# Shaping a nanobody against a PAAR repeat-containing protein

The surface this nanobody covers is a patch of loops and strands, rich in aromatic and other nonpolar side chains, on a PAAR repeat-containing protein from Burkholderiaceae. All structures and binding outcomes here are computed, not measured.

Target sequence: MKEREIIYWVATVGSTTERGGRISKVSRGAEFDGFKAALVGDTVTCDDGTEAIILDGSGFAAMWADKPFALVGSRLSNGDRIATTPQTAFGIPVKEGVTIPGLFEPGYVAPRASDAGSDHV

Starting nanobody: QVQLQESGGGLVQAGGSLRLSCAASGRTDSIYVMGWFRQAPGKEREFVAAVHPVYGPSYNADSVKGRFTISRDNAKNTVSLQMNSLKPEDTAVYYCAANGSSSFDEEAYDYWGQGTQVTVSS

The two are predicted to dock like this:
């Protein structure tokens, strides 16, 4: 018996967007197949030379430095979307009926271990 | 506190296979990413693979890509490392590790097992 599953691949430097933009620069972070991964909050260089901000991504399923990864399908601040990625080493598998907190949710902030991380002495 | 227990290490001939398992116990509701690292004598500890056991994203280091597969077991707080096509260079102590965030950053691991020896003879 097969479960239905969709994989949303992590976007990287070299990813392109539906309106012809490109990720050319990213925050420091992970590399997958030698491509530097983009995070929510990184920018896309648009065809017209302006920049757009990556608004959503992997949510709680995978993060780096408290920021979700950008994915194929992630939305940009100008209404564009990430369309391609040059890598298939790392992606977010989503099974039918499974909810991932923050997946494709702009402004998502993961819960912190605030009760365990108190700064009281 | 979280306790991590590795199993499945041992001696194997080159080209062979082993399956490592790691079981987490204690306050496991504070664990989100589990992974494997290894350390050969005289070398720095290196990342091998990691997975988010609840949601499933996983990643293998380039050095083991295509040969090792990390997976989550039905026991929810258990991950396994299937090691195929083993080479003498894979000889190391293998450590299970876990962290209290969804971060895949290799510096984010808070909890560590005691390690299990894997020896690959030529």
């Amino acid at each position: 018996m097969k479960e239905r599953e969709i994989i949303y691949w992590v976007a990287t430097v070299g990813s392109t967007t539906e309106r012809g933009g490109r990720i050319s620069k990213v925050s420091r972070g992970a590399e997958f197949d030698g491509f530097k991964a983009a995070l929510v909050g990184d920018t896309v260089t648009c065809d017209d030379g302006t920049e757009a901000i990556i608004l959503d991504g992997s949510g709680f399923a995978a993060m780096w430095a408290d920021k979700p990864f950008a994915l194929v399908g992630s939305r940009l601040s100008n209404g564009d979307r990430i369309a391609t990625t040059p890598q298939t080493a790392f992606g977010i598998p989503v099974k039918e009926g499974v909810t991932i907190p923050g997946l494709f949710e702009p402004g998502y902030v993961a819960p912190r271990a605030s009760d365990a991380g108190s700064d009281h002495v | 506190q979280v306790q991590l227990q590795e199993s499945g290490g041992g001696l194997v001939q080159a080209g062979g296979s082993l399956r490592l398992s790691c079981a987490a116990s204690g306050r496991t509701d504070s664990i989100y990413v589990m992974g494997w690292f290894r350390q050969a004598p005289g070398k720095e500890r290196e990342f091998v693979a990691a997975v988010h056991p609840v949601y499933g994203p996983s990643y293998n280091a380039d050095s083991v890509k295509g040969r090792f597969t990390i997976s989550r077991d039905n026991a929810k707080n258990t991950v396994s490392l299937q090691m195929n096509s083993l080479k003498p260079e894979d000889t190391a102590v293998y450590y299970c590790a876990a962290n209290g965030s969804s971060s895949f950053d290799e510096e984010a691991y808070d909890y560590w097992g005691q390690g299990t020896q894997v020896t690959v003879s030529s």

Numbering runs sequentially along each chain and follows no antibody scheme. Each round modifies the baseline, the best design so far.

## Round 1: G56Y and S102L

The binder's Gly56, in CDR2, grazes target Pro93. Its CDR3 Ser102 lies against target Phe60 and Met63, hydrogen-bonding to both backbones. What do larger side chains do?

Prediction: The variant is predicted to bind worse, and the baseline stays. No reliable pose emerges; crowding at either position could be responsible.

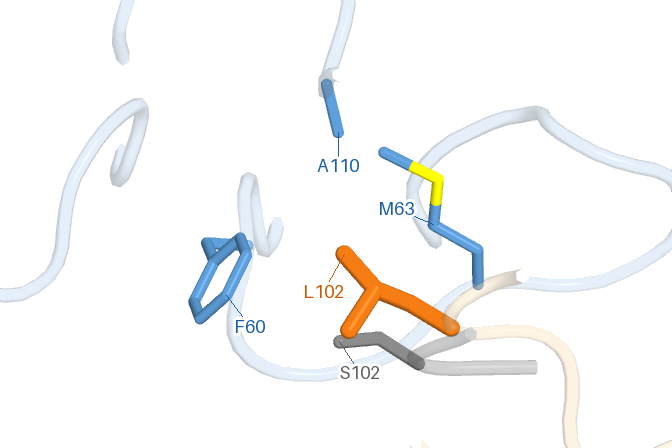
S102L is shown near target Phe60 and Met63, with the old side chain gray, the new one orange and target residues blue. These views use one predicted model apiece and draw its polar contacts as dashes; the description keeps to bonds found in a majority of the models.

## Round 2: G56V and F104H

The binder's CDR3 Phe104 rests on target Ala62, Trp64 and Phe90 and pairs backbones with Met63. What if it becomes histidine while binder Gly56, beside target Pro93, becomes valine?

Prediction: Predicted affinity falls sharply, and both changes are dropped. The pose is uncertain. Polar histidine may suit this greasy patch poorly, or valine may strain CDR2.

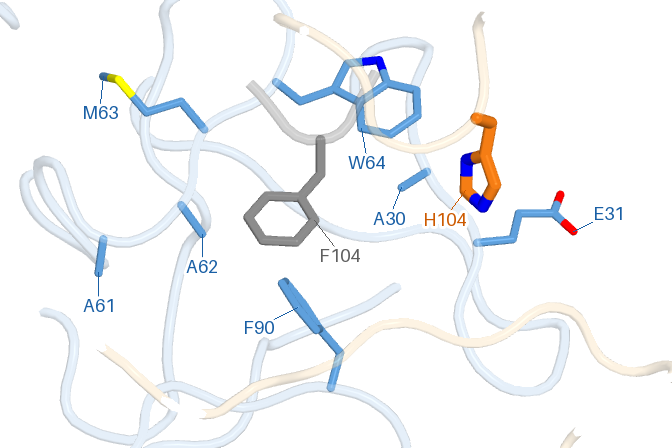
F104H is overlaid on the baseline pose near target Ala62, Met63, Trp64 and Phe90.

## Round 3: S58I and S102Y

The binder's CDR2 Ser58 brushes target Ala89 and Phe90, while its Ser102 bonds to target Phe60 and Met63. How do isoleucine and tyrosine fare?

Prediction: The pair is predicted to be very harmful and is discarded. The binder cannot be placed reliably, perhaps because tyrosine overfills serine's space.

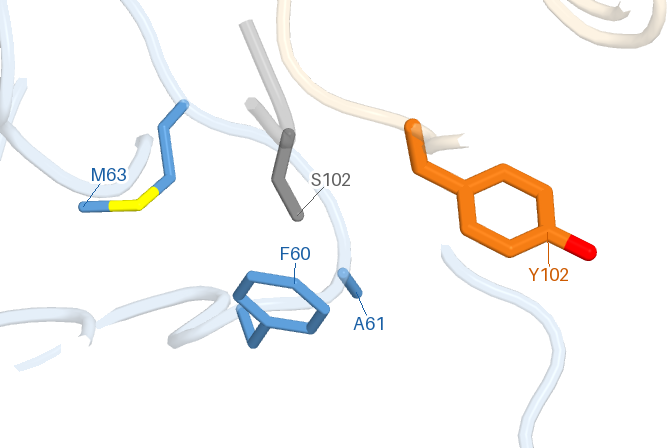
S102Y appears with target Phe60, Ala61 and Met63.

## Round 4: Y32D and S102T

The binder's Tyr32, in CDR1, and Ser102 both touch target Phe60. What follows when one turns acidic and the other gains a methyl group?

Prediction: Modelled binding is far weaker, so the baseline stands. With no dependable pose, both charge beside an aromatic ring and crowding by threonine remain possible causes.

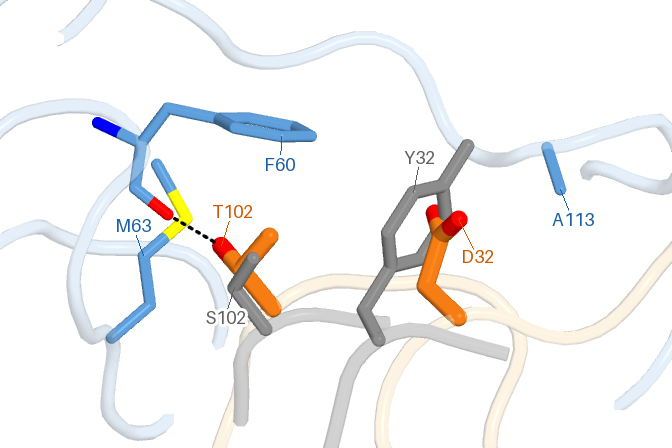
S102T and Y32D are drawn with target Phe60, Met63 and Ala113.

## Round 5: H52Q and G100S

The binder's CDR2 His52 hydrogen-bonds to the target's Phe60 backbone and touches Ala61. Its CDR3 Gly100 makes no lasting contact. What do glutamine and serine bring?

Prediction: Predicted affinity rises, and both changes enter the baseline. Gln52 only skims those target residues and Ser100 makes no stable contact, but binder Ser103 gains a hydrogen bond to the target's Ala65 backbone. Either change might help CDR3 settle.

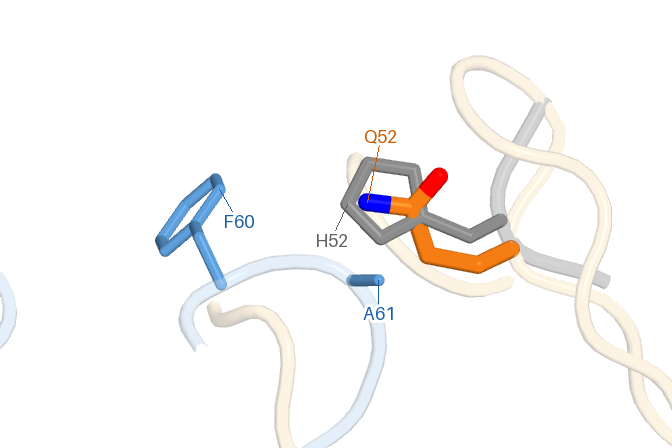
H52Q sits beside target Phe60 and Ala61.

## Round 6: Y59N and S102D

The binder's CDR2 Tyr59 leans on target Phe32 and Phe90, and its Ser102 bonds to target Phe60 and Met63. How do asparagine and aspartate compare?

Prediction: They are predicted to diminish binding greatly, and neither is kept. The pose is unresolved. One plausible cost is that aspartate cannot donate serine's side-chain hydrogen bond.

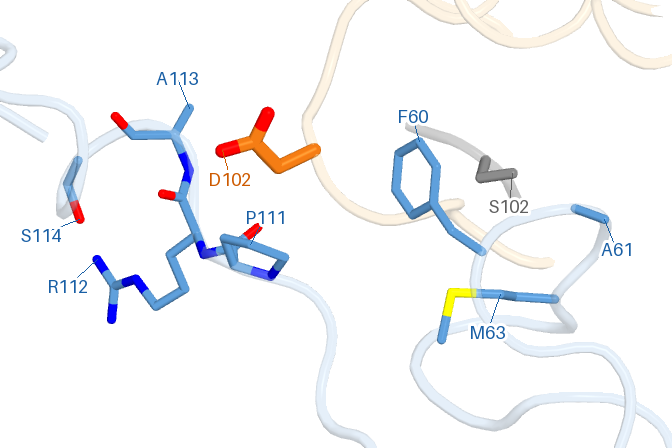
S102D is overlaid on the baseline pose near target Phe60, Ala61 and Met63.

## Round 7: Y55K and Y59N

The binder's CDR2 Tyr55 covers target Ala61, Val98, Ile100 and Pro101, while its Tyr59 meets target Phe32 and Phe90. What happens without both rings?

Prediction: This design is predicted to bind far worse and is set aside. It has no trustworthy pose, though charged lysine seems a poor match for nonpolar neighbours.

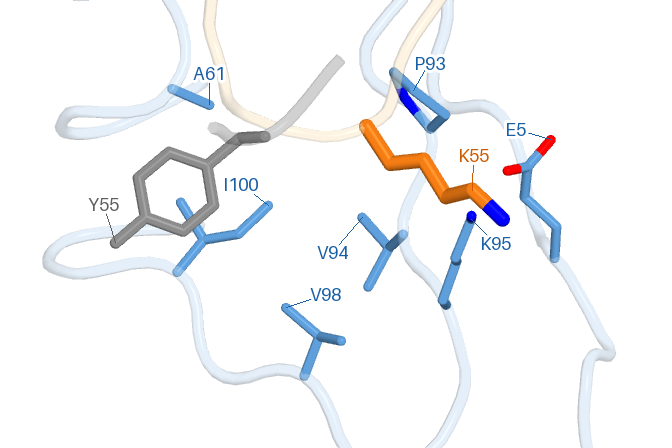
Y55K is overlaid on the baseline pose near target Ala61, Val98 and Ile100.

## Round 8: F104V

Binder Phe104 contacts target Ala62, Trp64 and Phe90. What does a smaller hydrophobic residue do here?

Prediction: Predicted affinity drops steeply, so phenylalanine stays. No clear pose is found; valine probably cannot span the patch that the ring covers.

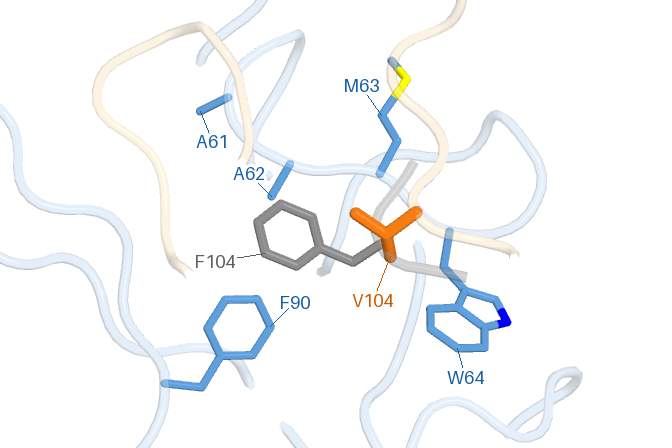
F104V is shown with target Ala62, Met63, Trp64 and Phe90.

## Round 9: F104N

What if binder Phe104 instead becomes polar asparagine, facing the same target Ala62, Trp64 and Phe90?

Prediction: The change is predicted to be very harmful and is rejected. Placement is again uncertain, but the two single changes suggest a need for nonpolar bulk.

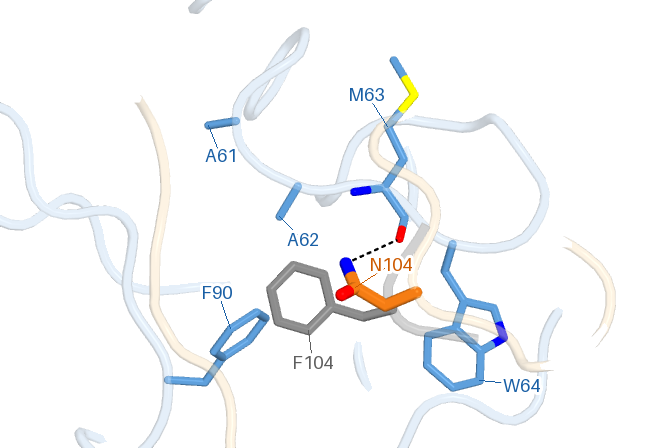
F104N appears with target Ala62, Met63, Trp64 and Phe90.

## Round 10: Q52R

Binder Gln52 lightly contacts target Phe60 and Ala61. How does the longer arginine fare?

Prediction: Arginine is predicted to diminish binding severely, and glutamine remains. There is no reliable pose, but a bulky cation may not fit beside these nonpolar residues.

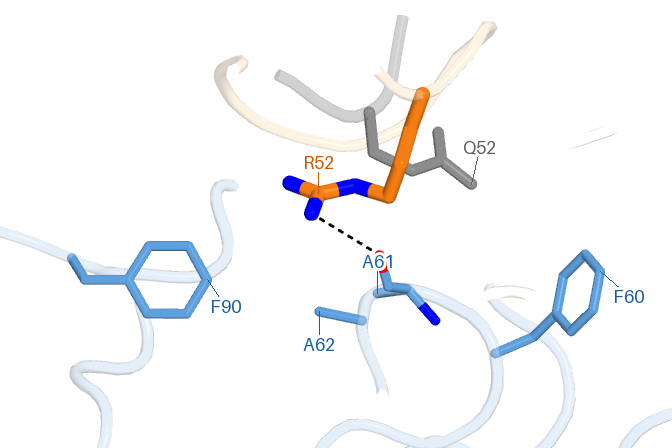
Q52R is drawn with target Phe60, Ala61, Ala62 and Phe90.

## Round 11: S58N

Binder Ser58 just reaches target Ala89 and Phe90. Does asparagine make a difference?

Prediction: It is predicted to be harmless but no better, so the baseline holds. Asn58 grazes target Phe90, consistent with a peripheral position, and binder Ser103 loses its bond to target Ala65.

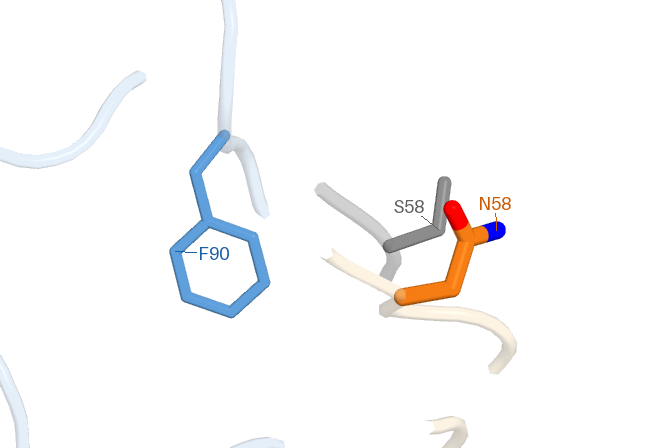
S58N lies beside target Phe90.

## Round 12: Y32S

Binder Tyr32 rests against target Phe60. What comes of trimming it to serine?

Prediction: Serine is predicted to boost binding and is carried forward. It still touches target Phe60. Binder Tyr59 gains contact with target Phe35 and a hydrogen bond to the Asp33 backbone, while the backbone of binder Asp62 also bonds to target Asp33. The binder's Lys65 loses its salt bridge to that aspartate, and its Pro57 and Phe104 leave target Phe90 and Trp64, respectively. The smaller residue may let the binder reseat.

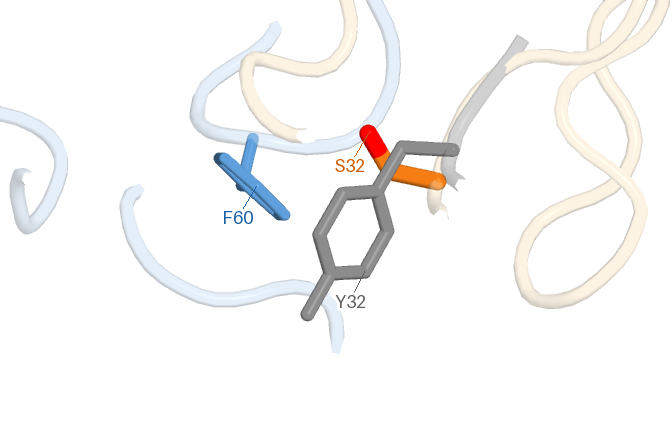
Y32S is shown next to target Phe60.

## Round 13: S58A and Y109F

The binder's Ser58 skims target Ala89 and Phe90, and its CDR3 Tyr109 has no persistent contact. What does removing both hydroxyls do?

Prediction: The variant is predicted to bind better and becomes the baseline. The contacts are essentially unchanged and do not explain the gain.

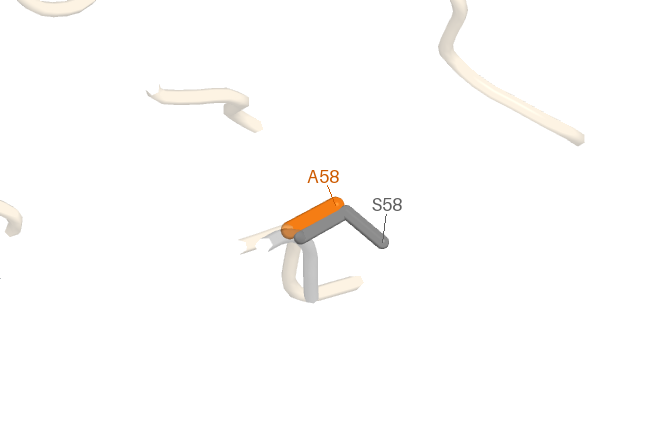
S58A is shown with no target residue close enough to draw.

## Round 14: R27Q and Y59N

The binder's CDR1 Arg27 has no stable contact. Its Tyr59 touches target Phe32, Ala89 and Phe90 and bonds to the Asp33 backbone. What if both become amides?

Prediction: Predicted affinity plunges, and neither change is kept. The pose is indeterminate. Y59N recurs in heavy predicted losses, making it the suspect, although it is never tested alone.

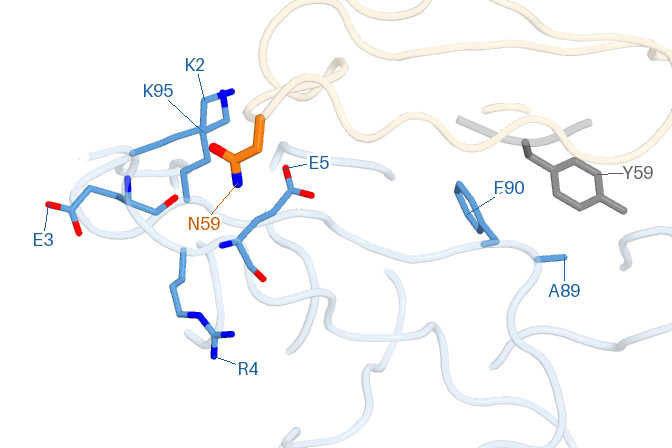
Y59N is overlaid on the baseline pose near target Ala89 and Phe90.

## Round 15: P53L and V54E

Neither Pro53 nor Val54, in the binder's CDR2, consistently touches the target. Do leucine and glutamate matter here?

Prediction: Together they are predicted to be helpful, and both join the baseline. Neither makes a lasting contact, so any effect is presumably indirect, perhaps through loop shape.

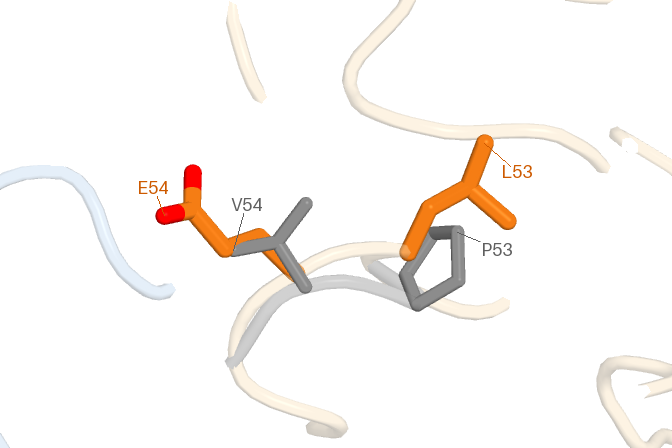
P53L and V54E appear with no target residue near enough to draw.

## Round 16: S30G and Y59T

The binder's CDR1 Ser30 lacks a regular contact. Its Tyr59 meets target Phe32, Phe35, Ala89 and Phe90 and bonds to Asp33. How do glycine and threonine compare?

Prediction: Predicted affinity holds about level, and the baseline is retained. Thr59 keeps only target Phe32 and Phe90, but the contacts lost in round 12 return and may compensate. A ring here appears dispensable.

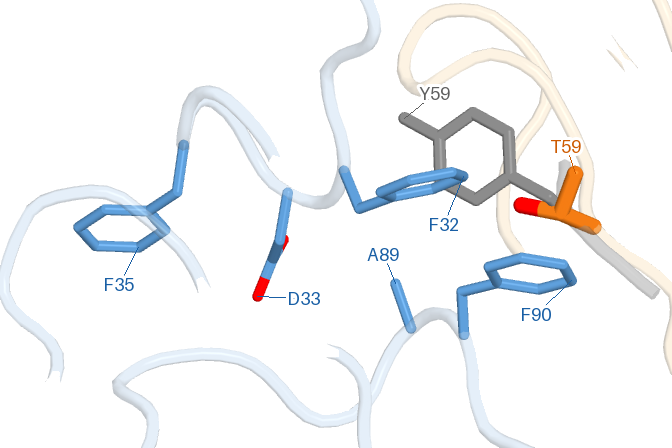
Y59T is drawn with target Phe32, Asp33, Phe35, Ala89 and Phe90.

## Round 17: R27M and Q52S

Binder Arg27 now hydrogen-bonds to the target's Gly117 backbone, and binder Gln52 brushes target Phe60 and Ala61. What do methionine and serine do?

Prediction: They are predicted to diminish binding and are dropped. Met27 lacks the bond and Ser52 grazes only target Ala61, although binder Tyr55 gains target Phe60. Either loss could contribute.

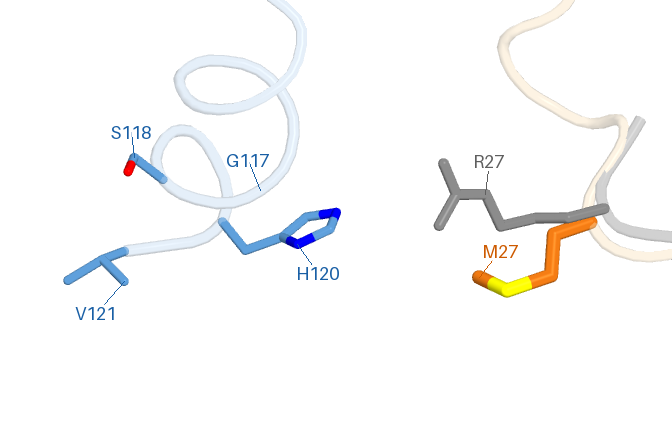
R27M is shown near target Gly117, Ser118, His120 and Val121.

## Round 18: S102V and F104M

The binder's Ser102 bonds to target Phe60, its Phe104 lies on target Ala62 and Phe90, and both pair backbones with target Met63. What follows with valine and methionine?

Prediction: The design is predicted to bind far worse, leaving the baseline in place. Backbone pairing survives, but Val102 loses the bond to target Phe60, and Met104 trades target Ala62 and Phe90 for Trp64. CDR1 and CDR2 contacts also shift. Backbone pairing alone seems insufficient.

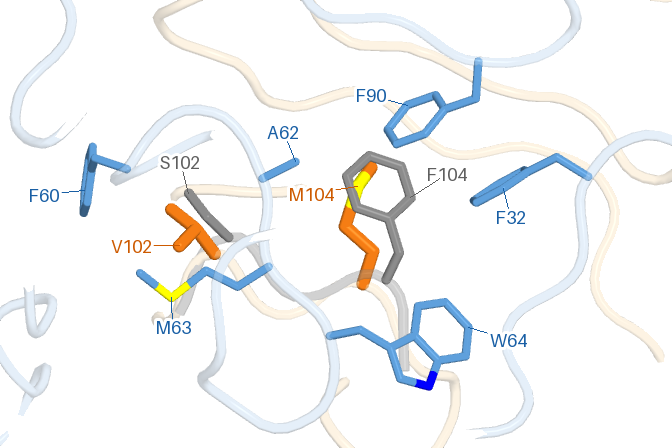
F104M and S102V appear with target Phe60, Ala62, Met63, Trp64 and Phe90.

## The resulting design

The best design comes from round 15 and carries Y32S, H52Q, P53L, V54E, S58A, G100S and Y109F. It is predicted to bind far better than the start, with a confidently modelled interface.

Final sequence: QVQLQESGGGLVQAGGSLRLSCAASGRTDSISVMGWFRQAPGKEREFVAAVQLEYGPAYNADSVKGRFTISRDNAKNTVSLQMNSLKPEDTAVYYCAANSSSSFDEEAFDYWGQGTQVTVSS

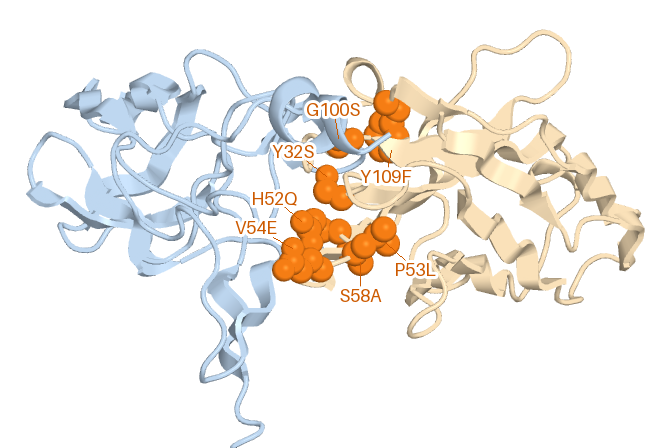
The whole complex shows the target in pale blue, the binder in pale orange and the changed side chains as orange spheres.

## What this target wants

The predictions favor a CDR3 that hydrogen-bonds along the target backbone at Phe60, Met63 and Ala65, using binder Ser102, Ser103 and Phe104, while binder Asp105 engages target Trp64. The clearest preference is a large nonpolar ring at binder position 104. Small, hydrogen-bonding serine appears best at 102, though its replacements all come with other changes.

In CDR2, the models favor nonpolar contact from binder Tyr55 and Pro57 around target Ala61, Ile92 and Ile100, and tyrosine or threonine at binder position 59 against target Phe32 and Phe90. In CDR1, they prefer serine to tyrosine at 32, and Arg27 may help by reaching target Gly117.

On the binder, the predictions argue against valine or asparagine at 104 and arginine at 52 and, less directly, against larger residues at 102, lysine at 55 and asparagine at 59.